The target is a Group II intron maturase-specific domain-containing protein from a Rhodocyclaceae bacterium.

Target sequence: MKRAQADLDKVHQAQEALARITSTVRSRTFYLTVHRRGASGQWSLRWRNMGVRGGHIAWSEIEGYFDRLSPQLKGWYRKINARAISLNADEQRARASVRAASGAGRFGCQVGREPE

Starting minibinder: MSKKEKAIYILIQIYLEDLKSEFKRLRKEGKSEEEIIKASYEFLKSEMEATGYEIDYETFAKLLKKALKE

Predicted structure:
Amino acid sequence: MKRAQADLDKVHQAQEALARITSTVRSRTFYLTVHRRGASGQWSLRWRNMGVRGGHIAWSEIEGYFDRLSPQLKGWYRKINARAISLNADEQRARASVRAASGAGRFGCQVGREPE
Amino acid sequence: MSKKEKAIYILIQIYLEDLKSEFKRLRKEGKSEEEIIKASYEFLKSEMEATGYEIDYETFAKLLKKALKE
């Protein structure tokens, strides 16, 4: 119980840290936020567009803007997205472990998803 | 860890394979650990230049040593 919850807490802290980094990028057009599902308690990192209020944006759409970015910044966004996908998958696995330790969960496991 | 430390640690994890590879190369060149840590800092600082995110050297050095030890 305690260890499984601690592992989940670590993943959530990492998700928050990654979102914070992207939110501090100078002249950013895109940034990550943590989306929390009320019913399941699932956290996922999702991309948002600075120019669209309340809008999530798919990674494939962000790649459509790469002509406007420097090569260094393109590479940086790719590395960040890869990490976000990994953390979302880690969150699902850690949350499933917490549920298994409590003896409750059966459905609710999902393979990690690409941030939208 | 503080919020700053968590942010720098995740950046180290993102670049960890690059940092390990460079560490190995520079050690073969006879560089000291301190020289390698300084070079690693300049590498990450350069990678982050376009973002405007500033990295504290002392925090980076502490966390890099930790990450390389496992």
């Amino acid at each position: 119980m305690k260890r499984a919850q601690a592992d989940l807490d670590k993943v959530h802290q990492a998700q928050e840290a990654l979102a914070r980094i992207t939110s501090t990028v100078r002249s950013r057009t895109f940034y990550l936020t943590v989306h929390r599902r009320g019913a399941s308690g699932q956290w996922s990192l999702r991309w948002r567009n600075m120019g669209v209020r309340g809008g999530h944006i798919a990674w494939s759409e962000i790649e459509g803007y790469f002509d406007r970015l420097s090569p260094q910044l393109k590479g940086w966004y790719r590395k960040i997205n890869a990490r976000a996908i990994s953390l979302n998958a880690d969150e699902q696995r850690a949350r499933a472990s917490v549920r298994a330790a409590s003896g409750a969960g059966r459905f609710g496991c999902q393979v990690g998803r690409e941030p939208e | 860890m503080s919020k700053k430390e968590k942010a720098i640690y995740i950046l180290i994890q993102i670049y960890l394979e690059d940092l390990k590879s460079e560490f190995k190369r520079l050690r073969k060149e006879g560089k000291s650990e301190e020289e390698i840590i300084k070079a690693s800092y300049e590498f990450l600082k350069s990678e982050m230049e376009a973002t405007g995110y500033e990295i504290d050297y002392e925090t980076f050095a502490k966390l890099l040593k930790k990450a390389l030890k496992e």

Every structure here, and every gain, loss or tie in binding, was computed rather than measured.

## Trial 1: D56S

Versus the starting design, the first parent, D56S was predicted to bind far worse. Binder D56 sat in a loop with no steady target contact, yet the serine variant had no reliable pose. The contacts don't explain this, though the aspartate may have supported the binder's own fold.

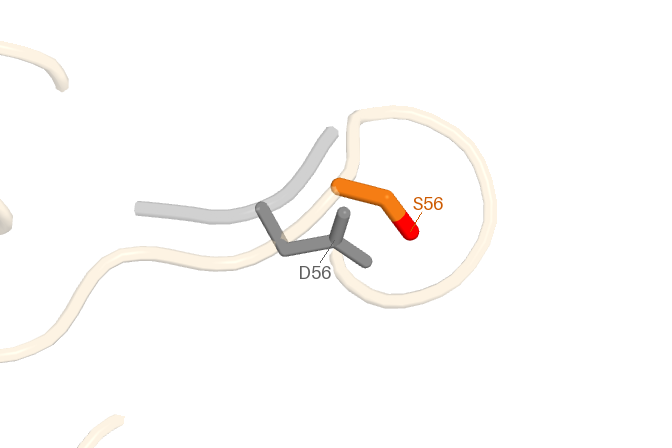
D56S overlaid on the parent's pose, old side chain gray and new orange, with no target residue (blue in these close-ups) near enough to draw. Dashes in these pictures mark polar contacts in a single prediction; the text counts only contacts that most of the models share.

## Trial 2: K3D+A50E+T51M

Here's my read on K3D+A50E+T51M: probably a large loss in predicted affinity. Binder K3 had sat near the like-charged target R20, and binder A50 against target L73. Binder T51 had touched target V25 and W76 and made a backbone hydrogen bond with R26. The variant could not be placed confidently. Added charge and bulk at the end of helix 2 may have outweighed any relief of repulsion, but no substitution was isolated.

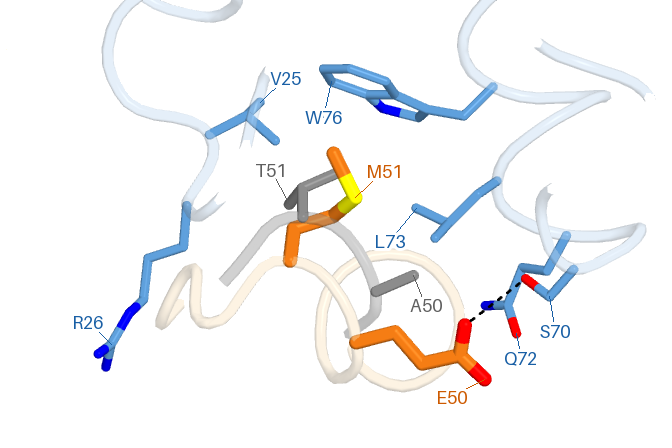
T51M and A50E with target V25, R26, L73 and W76.

## Trial 3: I10V+I14T+A50P

Predicted binding by the I10V+I14T+A50P variant surpassed that of the parent. In binder helix 1, I10 had leaned on target R83, whereas V10 met the nonpolar A14, A17 and L18. Binder T14 kept the contacts with target K79 and R83, and binder P50 added target Q72 to L73. Binder E49 lost its backbone hydrogen bond to target R26. Smaller side chains may have seated helix 1 better, but the credit belongs to the set, which was carried forward.

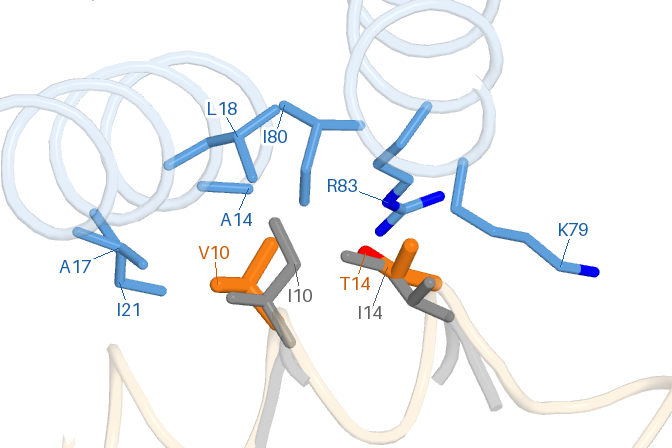
I10V and I14T with target A14, A17, L18, K79 and R83.

## Trial 4: Y15F

Versus the parent, Y15F was predicted to bind worse. Binder Y15 had rested on target K79. Phenylalanine, which lacks the hydroxyl, touched both K79 and W76, and binder Q13 settled against target R83. These added contacts don't account for the loss.

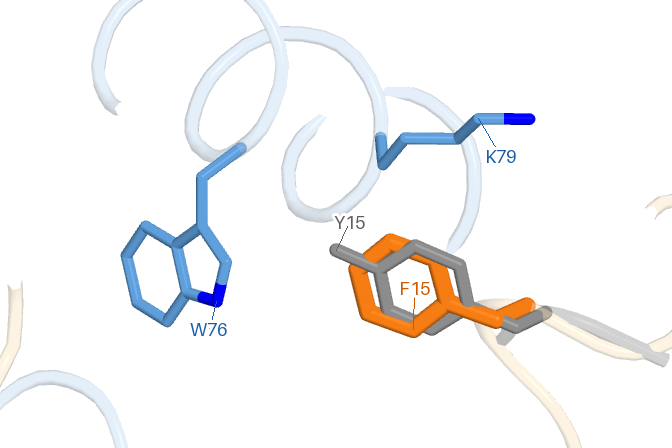
Y15F with target W76 and K79.

## Trial 5: Q13W+E47G+E49V

My read on Q13W+E47G+E49V: probably a steep drop in computed affinity. Binder Q13 had only grazed target R83, binder E47 had grazed target W76, and binder E49 had no steady partner. No dependable pose emerged. Glycine may have weakened helix 2, or tryptophan may have crowded the interface edge.

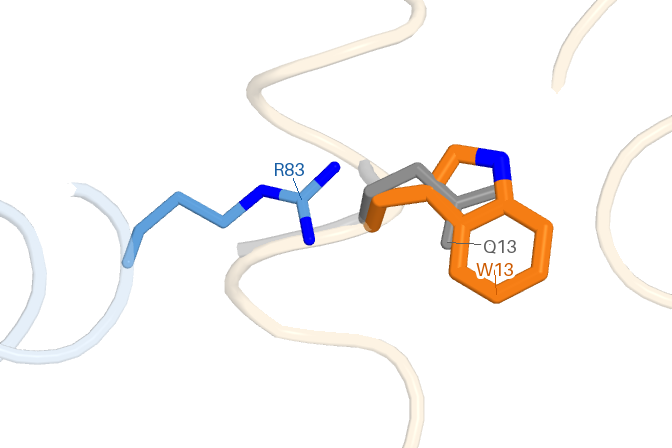
Q13W beside target R83, overlaid on the parent's pose.

## Trial 6: V10I

Modelled binding by the V10I variant fell far behind the parent's. Binder V10 had fitted against target A14, A17 and L18, and one extra methylene left no confident placement. The starting design had accommodated isoleucine, so the preference for valine probably depended on T14, P50 or both.

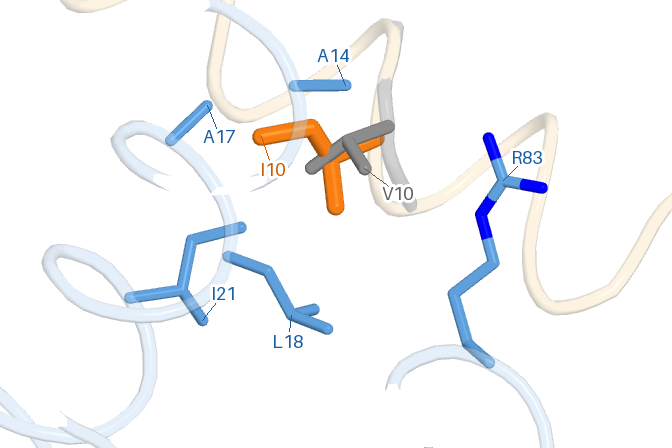
V10I overlaid on the parent's pose, with target A14, A17, L18, I21 and R83.

## Trial 7: K6A

Compared with the parent, K6A was predicted to bind better. Binder K6 had brushed target Q13 and A17, while alanine brushed only A17. Binder E49 regained its backbone hydrogen bond to target R26, and binder K3 no longer sat near target R20. Trading a flexible positive side chain for a small helix former plausibly suited this basic target. K6A joined the parent.

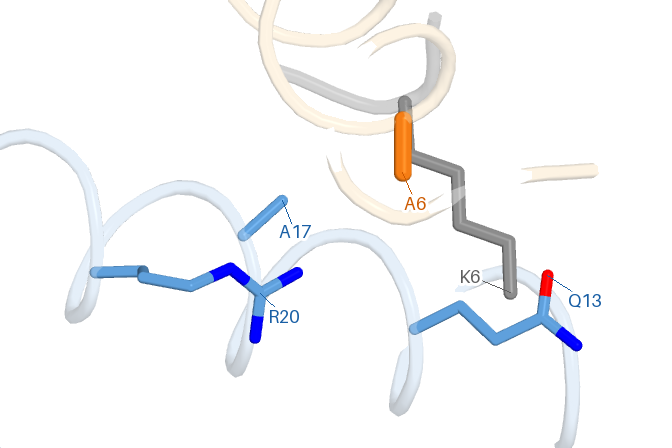
K6A with target Q13, A17 and R20.

## Trial 8: V10L

Here's my read on V10L: probably a large loss in predicted affinity. Binder L10 kept target A17 and L18 and reached I21 and R83, but lost A14. Together with V10I, this suggests that the compact valine suited the shallow, alanine-lined patch better than a longer side chain did.

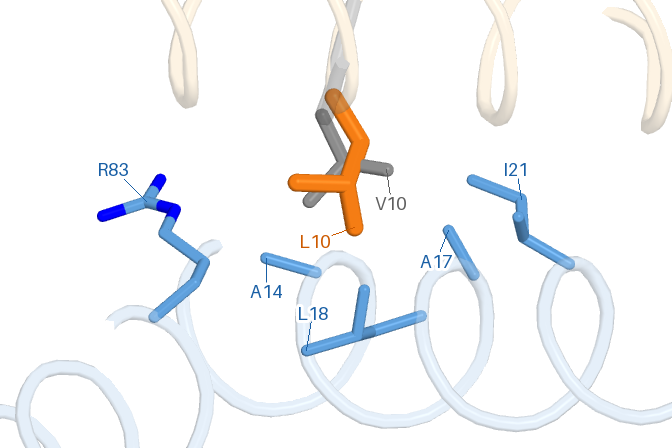
V10L with target A14, A17, L18, I21 and R83.

## Trial 9: M48Q

Computed binding by the M48Q variant exceeded the parent's. In binder helix 2, M48 had simply lain against target W76, whereas glutamine hydrogen bonded to it. Binder Y53 also gained target I21, though the E49 bond to target R26 disappeared again. Tryptophan's ring NH can donate to an amide oxygen, which may explain the gain. M48Q was kept.

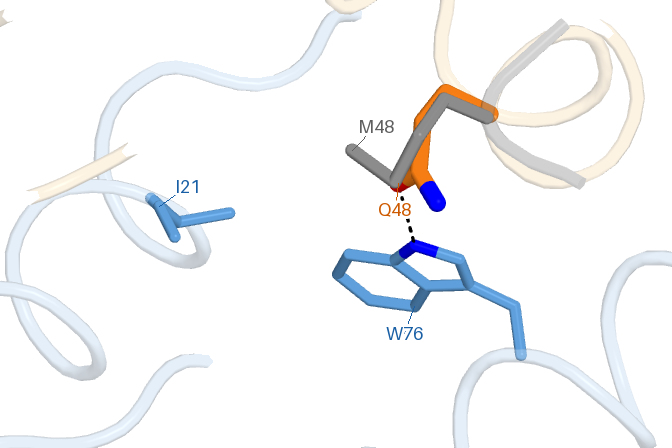
M48Q with target I21 and W76.

## Trial 10: D18S+E47D+Q48R+Y53P

Versus the parent, D18S+E47D+Q48R+Y53P was predicted to bind much worse. Binder D18 had formed a salt bridge with target K79, and binder Q48 the hydrogen bond with target W76, which binder E47 skimmed. Binder Y53 had covered target I21 and V25. The variant found no convincing pose. Serine cannot form a salt bridge, arginine is a poor acceptor and proline lacks the aromatic surface, so several causes are plausible.

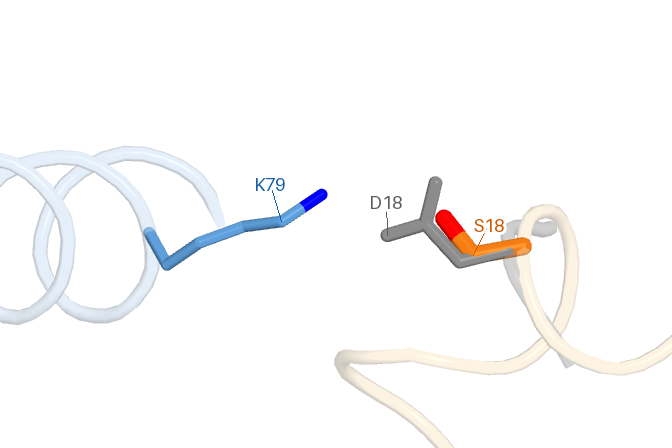
D18S beside target K79, overlaid on the parent's pose.

## Trial 11: Y15F+S40A+Y57F

My read on Y15F+S40A+Y57F: probably a loss in modelled affinity. Binder F15 again added target W76 to K79, while binder positions 40 and 57 had no steady target contact before or after. Binder T14 gained target I80 and binder S46 made a backbone hydrogen bond to target Q72, but binder Y53 lost target I21. The result echoed Y15F alone, without singling it out.

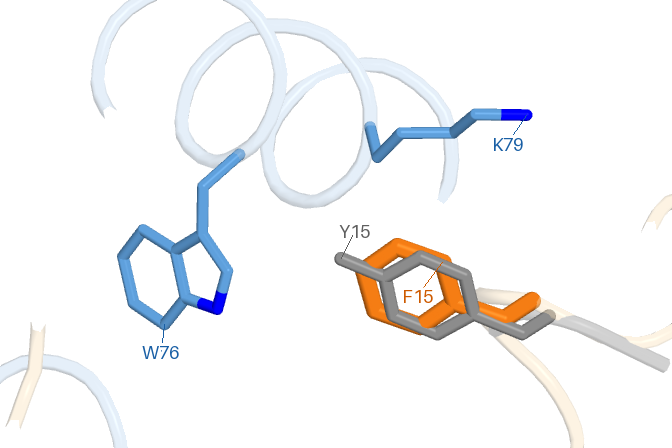
Y15F with target W76 and K79.

## Trial 12: Y53I

Predicted binding by the Y53I variant resembled that of the parent. From a binder loop, Y53 had pressed on target I21 and V25, while isoleucine only skimmed I21, T24, V25 and W76. Binder V10 picked up target I21, perhaps compensating. The parent stayed unchanged.

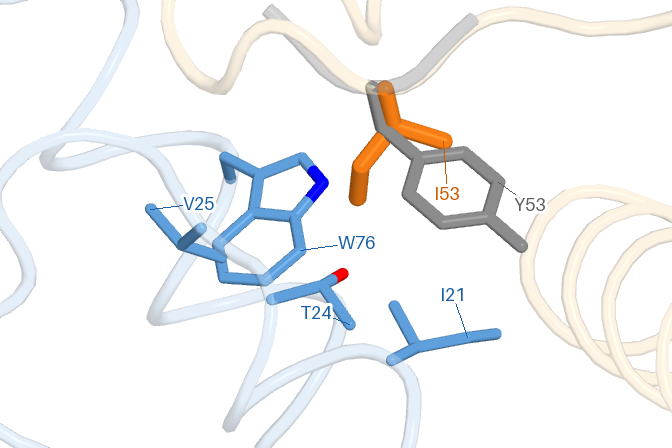
Y53I with target I21, T24, V25 and W76.

## Trial 13: Y15F+F23I+Y53I+E58K

Against the parent, Y15F+F23I+Y53I+E58K was predicted to bind better. Binder F15 touched target W76 as well as K79, and binder T14 gained target I80. Binder I53 now sat firmly against W76, rather than on I21 and V25 as tyrosine had. Binder positions 23 and 58 had no steady target contact either way.

Separately, Y15F had lost and Y53I had tied. They may have cooperated in enclosing the target's tryptophan, or the other two substitutions may have adjusted the fold. All four were carried forward.

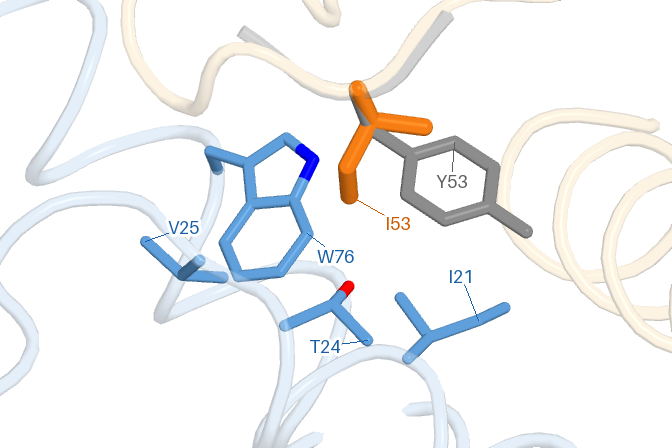
Y53I with target I21, T24, V25 and W76.

## Trial 14: E5D+Y41L+K62R

Here's my read on E5D+Y41L+K62R: probably a major loss in computed affinity. None of these binder positions steadily touched the target, before or after. Even so, binder P50 lost target Q72, and binder T51 lost both target V25 and the backbone bond with R26. Binder M1 gained a backbone hydrogen bond to target Q13. The damage looked indirect, as if the end of helix 2 had shifted.

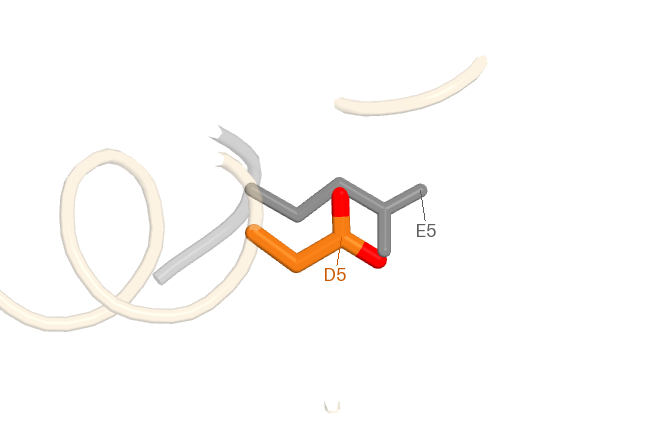
E5D, with no target residue near enough to draw.

## Trial 15: L11F+Q13F+P50K

Predicted binding by the L11F+Q13F+P50K variant trailed the parent's by a wide margin. Binder L11, Q13 and P50 had rested on target I21, R83 and the Q72/L73 pair, respectively. No trustworthy pose remained. The rings may have crowded helix 1, and lysine seems ill suited to L73, but their effects can't be separated.

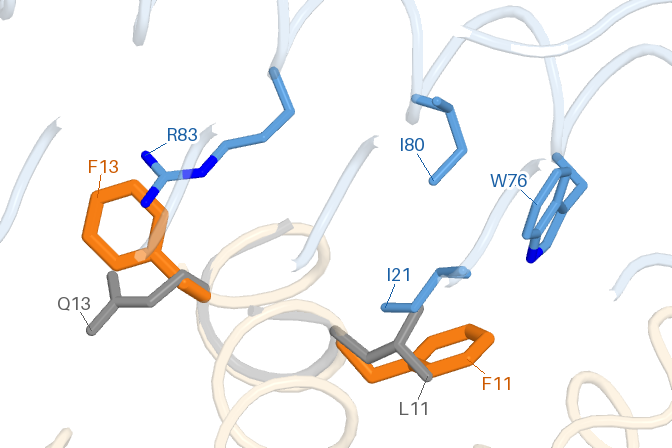
Q13F and L11F overlaid on the parent's pose, with target I21, W76, I80 and R83.

## Trial 16: Y41L

Versus the parent, Y41L was predicted to bind far worse. Neither side chain at this helix 2 position steadily touched the target, yet binder T51 lost its backbone bond with target R26 and binder I53 left target W76. Tyrosine probably helped hold that segment in place. Y41L alone could therefore have accounted for trial 14's loss.

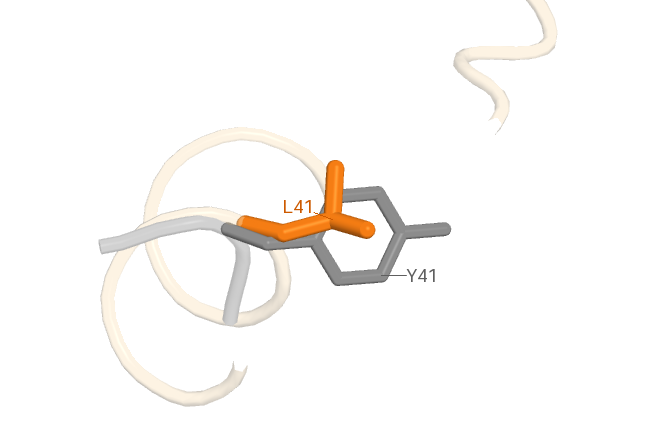
Y41L, with no target residue near enough to draw.

## What the predictions favor

The best design came from trial 13. It carried K6A+I10V+I14T+Y15F+F23I+M48Q+A50P+Y53I+E58K and was predicted to bind far better than the start, with a confidently modelled interface.

Final sequence: MSKKEAAIYVLIQTFLEDLKSEIKRLRKEGKSEEEIIKASYEFLKSEQEPTGIEIDYKTFAKLLKKALKE

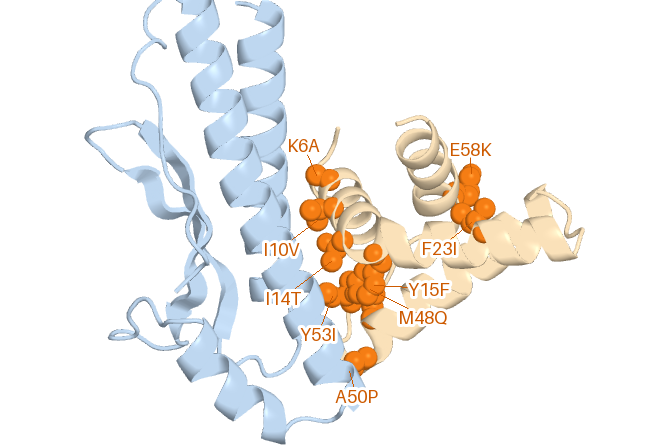
The final complex, target pale blue and binder pale orange, with side chains that differ from the start as orange spheres.

On binder helix 1, the predictions favored a small residue at 6 and compact nonpolar side chains (A7, V10, L11) against target A17, L18 and I21. Binder Q13 and T14 lay along the target's K79/I80/R83 face, where the acidic binder D18 paired with K79.

Target W76 was the hub, favoring a hydrogen-bonding glutamine at binder 48, with binder F15, T51 and I53 around it. F15 and I53 were favored only in a combination. Binder P50 covered target Q72 and L73, and binder T51 paired its backbone with target R26.

The predictions argued against enlarging binder V10 and, less certainly, against bulk at binder 11, 13 and 51 or charge at 50. They also favored keeping binder Y41 and D56, although neither steadily touched the target.